Designing a nanobody against a trigger factor C-terminal domain-containing protein

The target, a trigger factor C-terminal domain-containing protein from a marine sediment metagenome: MTLIVNGEKIEDSIIQQEAERLRPSYEQAFKDMDPKEREAQLLDWSRENVIERVLINQEAKKNDDPIPEAPRARPESSCESSAH

The starting binder, a nanobody: QVQLQESGGGLVQPGGSLRLSCIASGRTSGTKEYGWFRQVPGKERTFVSGIMTSGGSIYYVNSVKGRFTISRDRAKNTVYLQMNSLKPEDTAVYYCAASESPDFEIYWGQGTQVTVSS

A model of the two together, with the target as the first chain:
């Protein structure tokens, strides 16, 4: 099932990237778990982190949009990657 | 920050049951998983069970599956560990844990002793 946050599709690769960021700390804490269950819990945490990050980013964009810089000439903006 | 207080430990015979409680207070909004770890003297703390605050997914270490049940009463900010069919190998100090996003930082209670002995 595809993860969608307020209409924004989240690629599985983003979830996996977050999982790899967390993995060193996670596997230390949960080294006695069955590896299959440990992976499932890590992915749960990764999804939660990504969802939270996406929601924060979406909220920040509401405050920044839609202020046109110039009439009808606004180039494709990279501001959607900005968190502030 | 989140503050945790355990209770419910004690001395019990093999095959017996105990229910641990953990009351969470203070700033709890950052907690993404509540759980239980245990520590045997001279060893590091090891995971027992956890419950995610969003979605409610539940996890156990294999050695306790079918015997222990984690649950949460959101209204009371309390996490429980029902421990059935207790074995001498379950003897440990049990710690309530609250894990926070995004970097998986764990906050600990003071621990409650569980002793399973005939």
């Amino acid at each position: 099932m595809t993860l969608i946050v307020n209409g924004e599709k989240i690629e599985d690769s983003i979830i996996q990237q977050e999982a790899e960021r967390l993995r060193p700390s996670y596997e230390q804490a949960f080294k006695d778990m069955d590896p299959k269950e440990r992976e499932a819990q890590l992915l749960d945490w990764s999804r939660e982190n990504v969802i939270e990050r996406v929601l924060i980013n979406q909220e920040a964009k509401k405050n920044d949009d839609p202020i046109p810089e110039a009439p009808r000439a606004r180039p494709e903006s990279s501001c959607e990657s900005s968190a502030h | 920050q989140v503050q945790l207080q355990e209770s419910g430990g004690g001395l019990v015979q093999p095959g017996g049951s105990l229910r641990l409680s953990c009351i969470a207070s203070g700033r709890t909004s950052g907690t993404k998983e509540y759980g239980w770890f245990r520590q045997v003297p001279g060893k590091e703390r090891t995971f027992v069970s956890g419950i995610m605050t969003s979605g409610g997914s539940i996890y156990y270490v294999n050695s306790v599956k079918g015997r222990f049940t984690i649950s949460r009463d959101r209204a009371k900010n309390t996490v429980y560990l029902q421990m059935n069919s207790l074995k001498p190998e379950d003897t440990a100090v049990y710690y309530c844990a609250a894990s926070e996003s995004p970097d998986f930082e764990i906050y600990w209670g003071q621990g409650t002793q569980v002793t399973v002995s005939s």

The site is mostly helical, with target aromatics Y26, F30 and W45 near the acidic D44, E48 and E52. The binder's CDR1, CDR2 and CDR3 loops all meet target W45, while its framework covers target F30. All structures and outcomes here are computed predictions, not assay measurements. Numbering is sequential along each chain, and every replacement is in the binder.

What happens with M to Y at position 52, in CDR2? Predicted affinity decreases. Methionine rests against target D44 and W45. Tyrosine keeps both contacts and hydrogen bonds to the backbone of target Q41 and W45, but binder S57 loses its bond to target D44, and binder Y59 leaves target A40. The ring may crowd its neighbours.

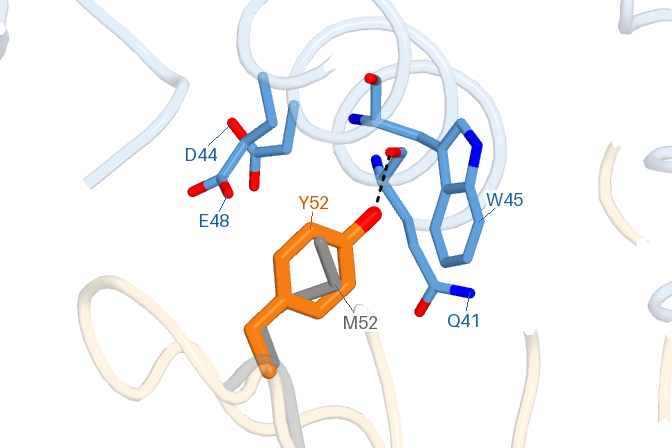
M to Y at position 52, old side chain gray and new orange, with target Q41, D44, W45 and E48 in blue. The close-ups each come from a single predicted structure, whose polar contacts are dashed; the discussion ignores those that don't recur across predictions.

How about K to L at position 32, S to R at 54, S to T at 57 and E to A at 100? This design is less likely to bind, by the model. Arginine gains a salt bridge to target E52, but binder positions 32 and 101 lose their bonds to it, and threonine only grazes target D44, where serine forms a hydrogen bond. These losses may outweigh the gain.

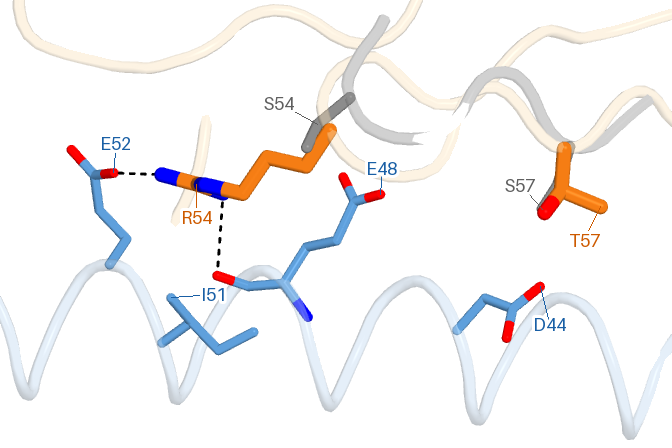
S to R at position 54 and S to T at 57, with target D44, E48, I51 and E52.

What follows from M to V at position 52, S to N at 57, S to Y at 99 and D to F at 103? Predicted affinity decreases sharply, and no reliable complex emerges. The original residues engage target D44, W45 and R21. Phenylalanine cannot replace aspartate's salt bridge to R21, one possible cause among several.

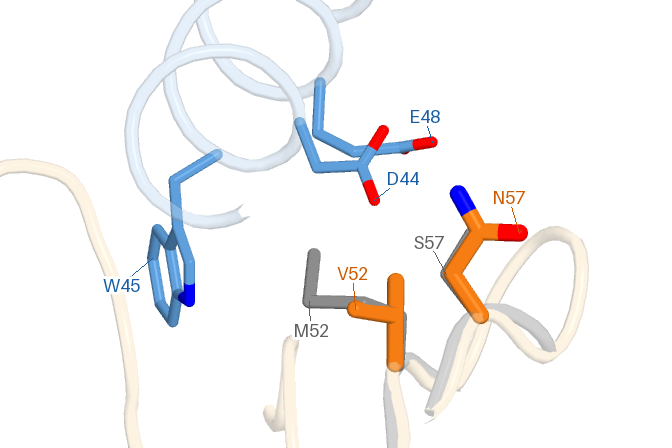
M to V at position 52 and S to N at 57, overlaid on the earlier pose with target D44, W45 and E48.

Do G to S at position 30 and T to I at 31 change anything? Binding becomes less likely, by the model. Neither CDR1 position holds the target before or after, yet binder S101 and P102 lose their hydrogen bonds to target E52, R21 and N49. This suggests an indirect effect on how CDR3 sits.

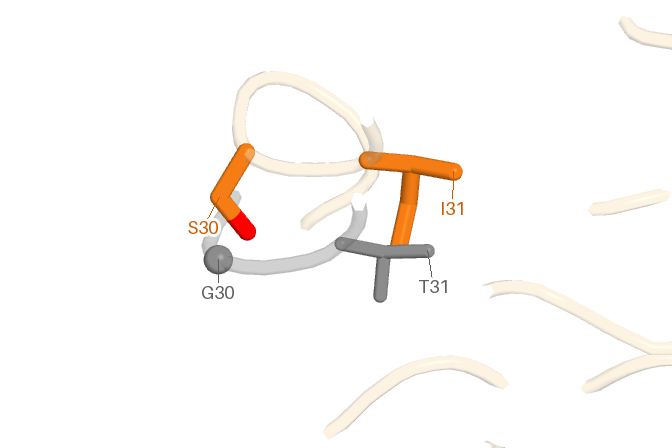
G to S at position 30 and T to I at 31, with no target residue close enough to show.

How does K to F at position 32 fare with M to L at 52? Predicted affinity decreases. Phenylalanine lies against target W45, E48 and E52 but gives up lysine's salt bridge to E52, while leucine keeps methionine's partners. Binder S101 switches its hydrogen bond from target E52 to N49. Neither replacement can be blamed alone.

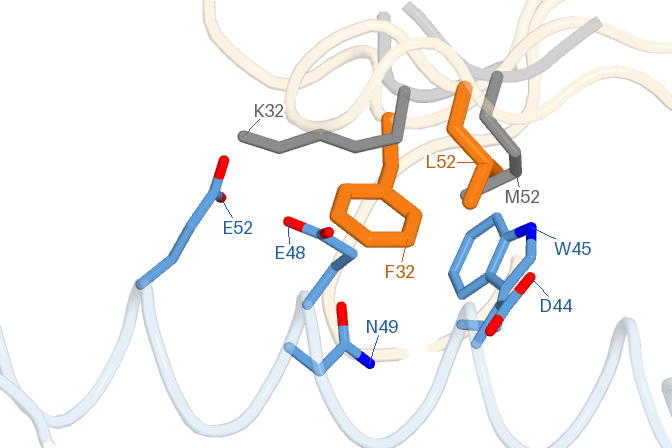
K to F at position 32 and M to L at 52, with target D44, W45, E48, N49 and E52.

What about K to H at position 32, E to M at 33, Y to H at 59 and F to W at 104? The design is far less likely to bind, by the model, and its placement is uncertain. Binder F104 normally nestles among target S25, Y26, A29, F30 and W45. Tryptophan may be too large there, though the other replacements also put polar bonds at risk.

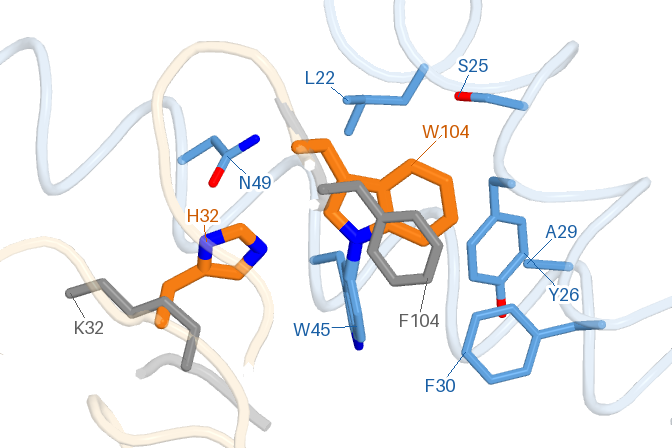
F to W at position 104 and K to H at 32, with target residues including Y26, F30 and W45.

What comes of G to S at position 30, T to W at 53, I to T at 58 and E to A at 100? Predicted affinity is about the same, so the starting design remains the current lead. These positions at most brush the target, before or after. Binder S54 loses its hydrogen bond to target E48, which may mean that bond matters little.

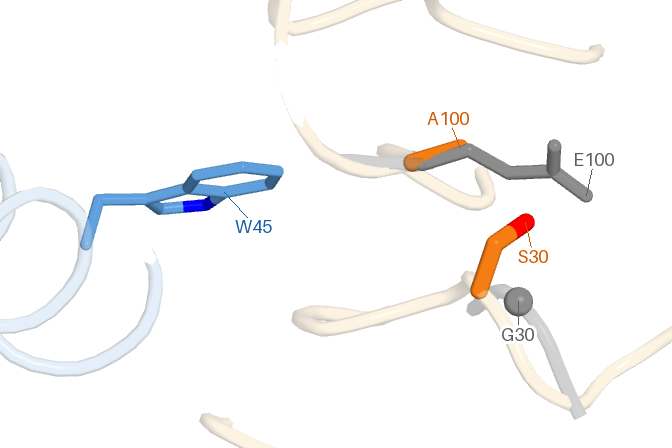
E to A at position 100 and G to S at 30, with target W45.

What does K to L at position 32 do alone? Predicted affinity increases, and this design becomes the current lead. Leucine gives up the salt bridge to target E52, keeps contact with W45 and adds E48 and N49. Binder M52 also reaches target E48. Compact nonpolar packing seems worth more here than the charge pair, but context matters: in the earlier combination, the same leucine finds no steady contact.

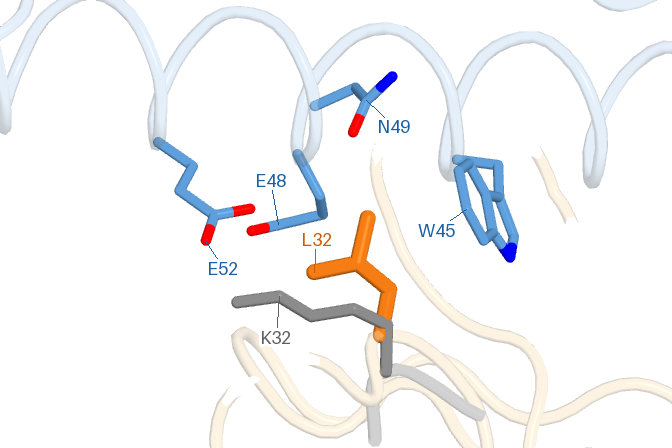
K to L at position 32, with target W45, E48, N49 and E52.

How does the current lead respond to P to S at position 102, in CDR3? Its predicted affinity decreases steeply. The backbone keeps its hydrogen bond to target N49 but loses the one to R21. Binder L32 also parts from target N49, and binder M52 from target E48. Proline restricts backbone motion, so it probably holds the loop in a shape that suits the site.

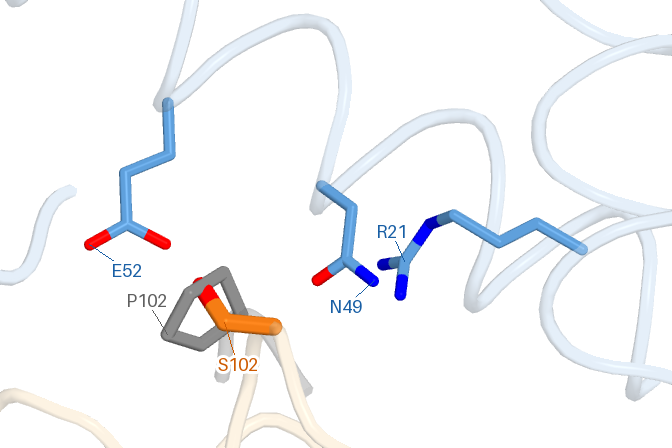
P to S at position 102, with target R21, N49 and E52.

What is the effect of S to F at position 29 with T to W at 53? The design is more likely to bind, by the model, and both replacements join the current lead. Position 29 still only grazes target E52, and 53 has no lasting contact. Target W45 now hydrogen bonds to binder S99 instead of E33, and binder S54 loses its bond to target E48. These shifts do not clearly explain the gain.

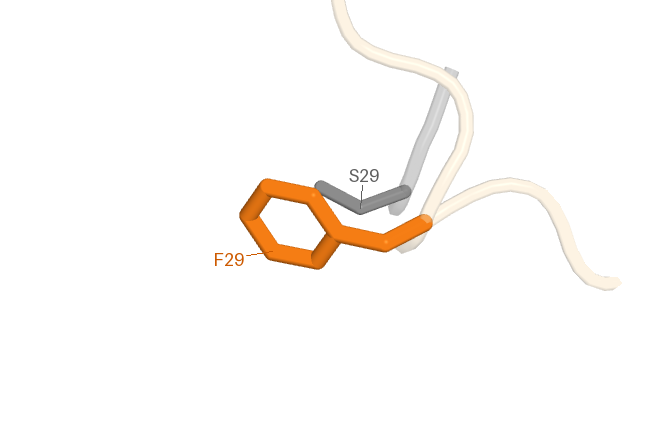
S to F at position 29, with no target residue near enough to draw.

Does E to T at position 105 matter? Predicted affinity is essentially unchanged, and the current lead stays. Neither side chain engages the target steadily, which may be why this CDR3 position tolerates losing its charge.

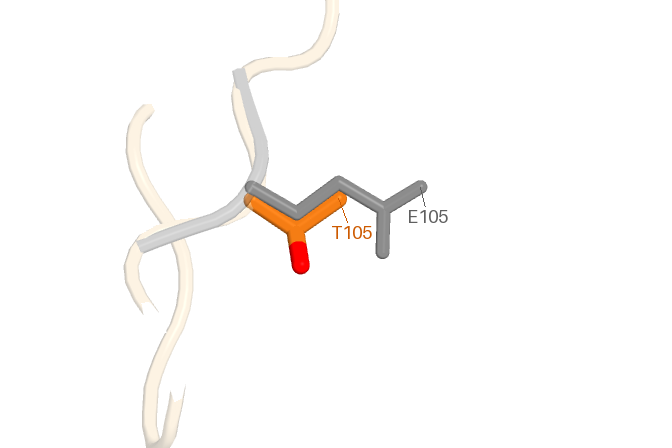
E to T at position 105, with no target residue within drawing range.

Where do L to D at position 32, S to E at 99, D to S at 103 and F to L at 104 take the design? Binding is much less likely, by the model, with no dependable pose. Two residues that contact target W45 become acidic near an already acidic surface, while the partner of target R21 and the ring at binder 104 disappear. Repulsion and lost packing could both contribute.

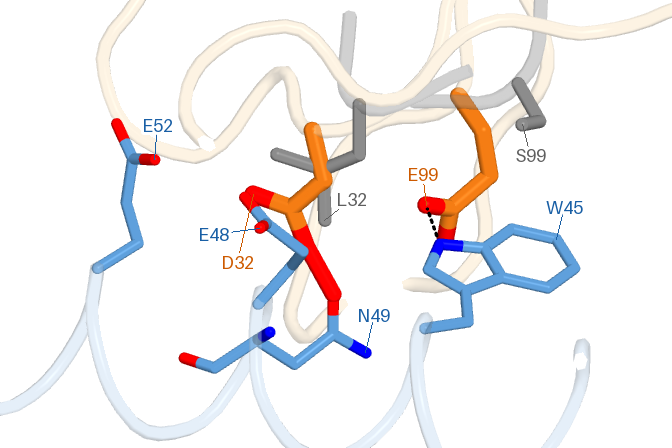
L to D at position 32 and S to E at 99, with target W45, E48, N49 and E52.

And S to D at position 57 with F to S at 104? There is a large decrease in predicted affinity, and the binder cannot be placed with confidence. Aspartate may repel target D44, serine's hydrogen-bond partner, while serine at 104 is probably too small and polar for the aromatic patch. The two effects cannot be separated.

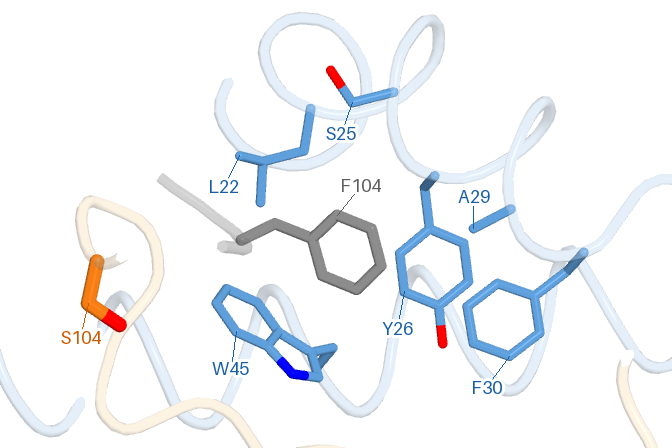
F to S at position 104, overlaid on the earlier pose with target L22, S25, Y26, A29, F30 and W45.

What results from S to A at position 54, G to N at 55, E to K at 100 and E to T at 105? Predicted affinity increases, and all four enter the current lead. Where glycine merely brushes target E48, asparagine hydrogen bonds to both D44 and E48. The other positions still make little or no contact. The new bonds plausibly help, as may a less negative binder facing an acidic site, but no single replacement can take the credit.

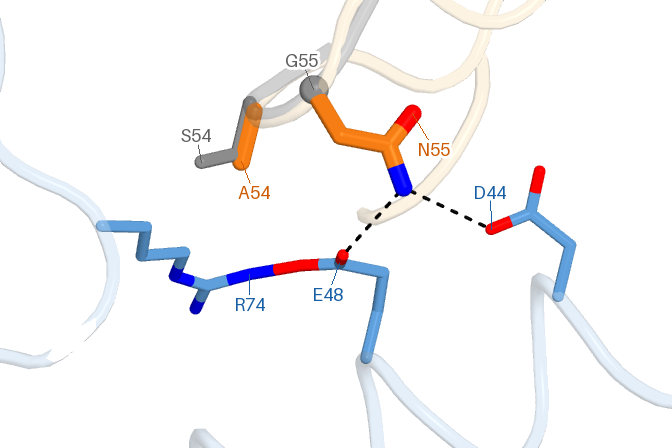
G to N at position 55 and S to A at 54, with target D44, E48 and R74.

How do M to Y at position 52, S to H at 57, P to A at 102 and F to W at 104 fare together? By the model, this design is far less likely to bind, and no trustworthy pose is found. The replaced residues contact the target's acidic stretch, R21 and aromatic patch. Three bulkier side chains and a looser CDR3 may spoil that fit.

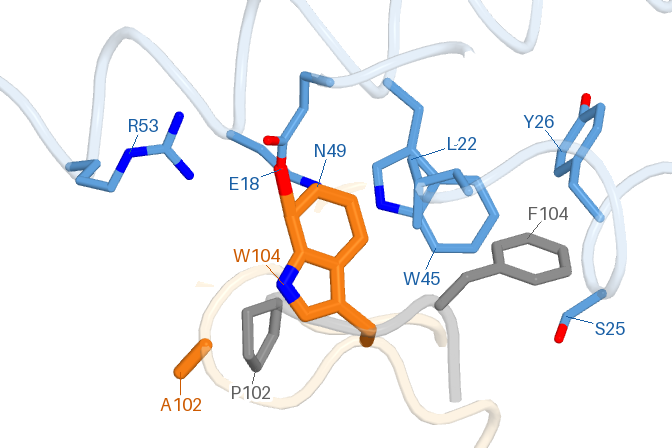
F to W at position 104 and P to A at 102, with target residues including S25, Y26, W45 and N49.

What does S to N at position 57 do alone? Predicted affinity holds about level, and the replacement is not kept. Asparagine preserves serine's hydrogen bond to target D44 and adds some packing against it, suggesting that either neutral polar side chain serves.

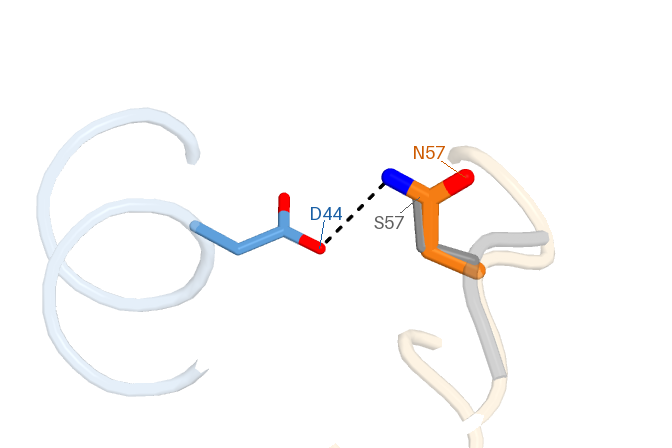
S to N at position 57, with target D44.

The best design overall is: QVQLQESGGGLVQPGGSLRLSCIASGRTFGTLEYGWFRQVPGKERTFVSGIMWANGSIYYVNSVKGRFTISRDRAKNTVYLQMNSLKPEDTAVYYCAASKSPDFTIYWGQGTQVTVSS

It carries S to F at position 29, K to L at 32, T to W at 53, S to A at 54, G to N at 55, E to K at 100 and E to T at 105. By the model, it is far more likely to bind than the start, and its interface is confidently predicted.

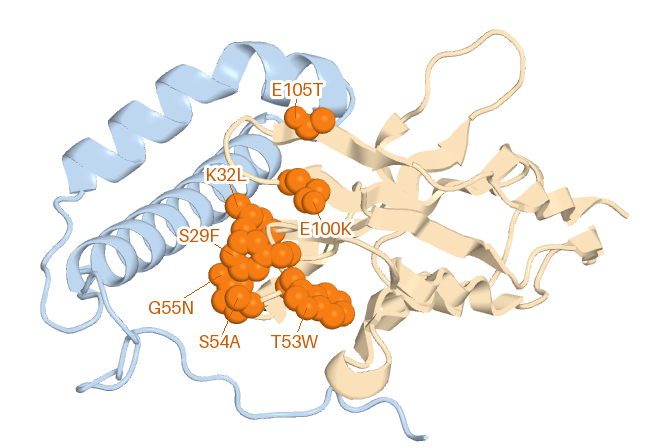
The final complex, target pale blue and binder pale orange, with side chains that differ from the start as orange spheres.

Against this target, the predictions favor nonpolar cover for the aromatic residues: binder F104 among target Y26, F30 and W45, binder F37 and F47 on target F30, and binder L32 and M52 on target W45. They favor neutral hydrogen-bonding side chains along the acidic stretch, with binder N55, S57, Y59 and S101 meeting target D44, E48 and E52 between them. Binder P102 appears to shape CDR3, while binder D103, E44 and K65 form salt bridges with target R21, K31 and E37, respectively. Binder F29 and W53 are favored as a pair, for unclear reasons.

In the binder, the predictions argue against serine at 102 and tyrosine at 52. With less certainty, because the evidence comes from combined replacements, they also discourage changing F104 or D103, altering 30 and 31 together, and placing acids at 32, 57 or 99.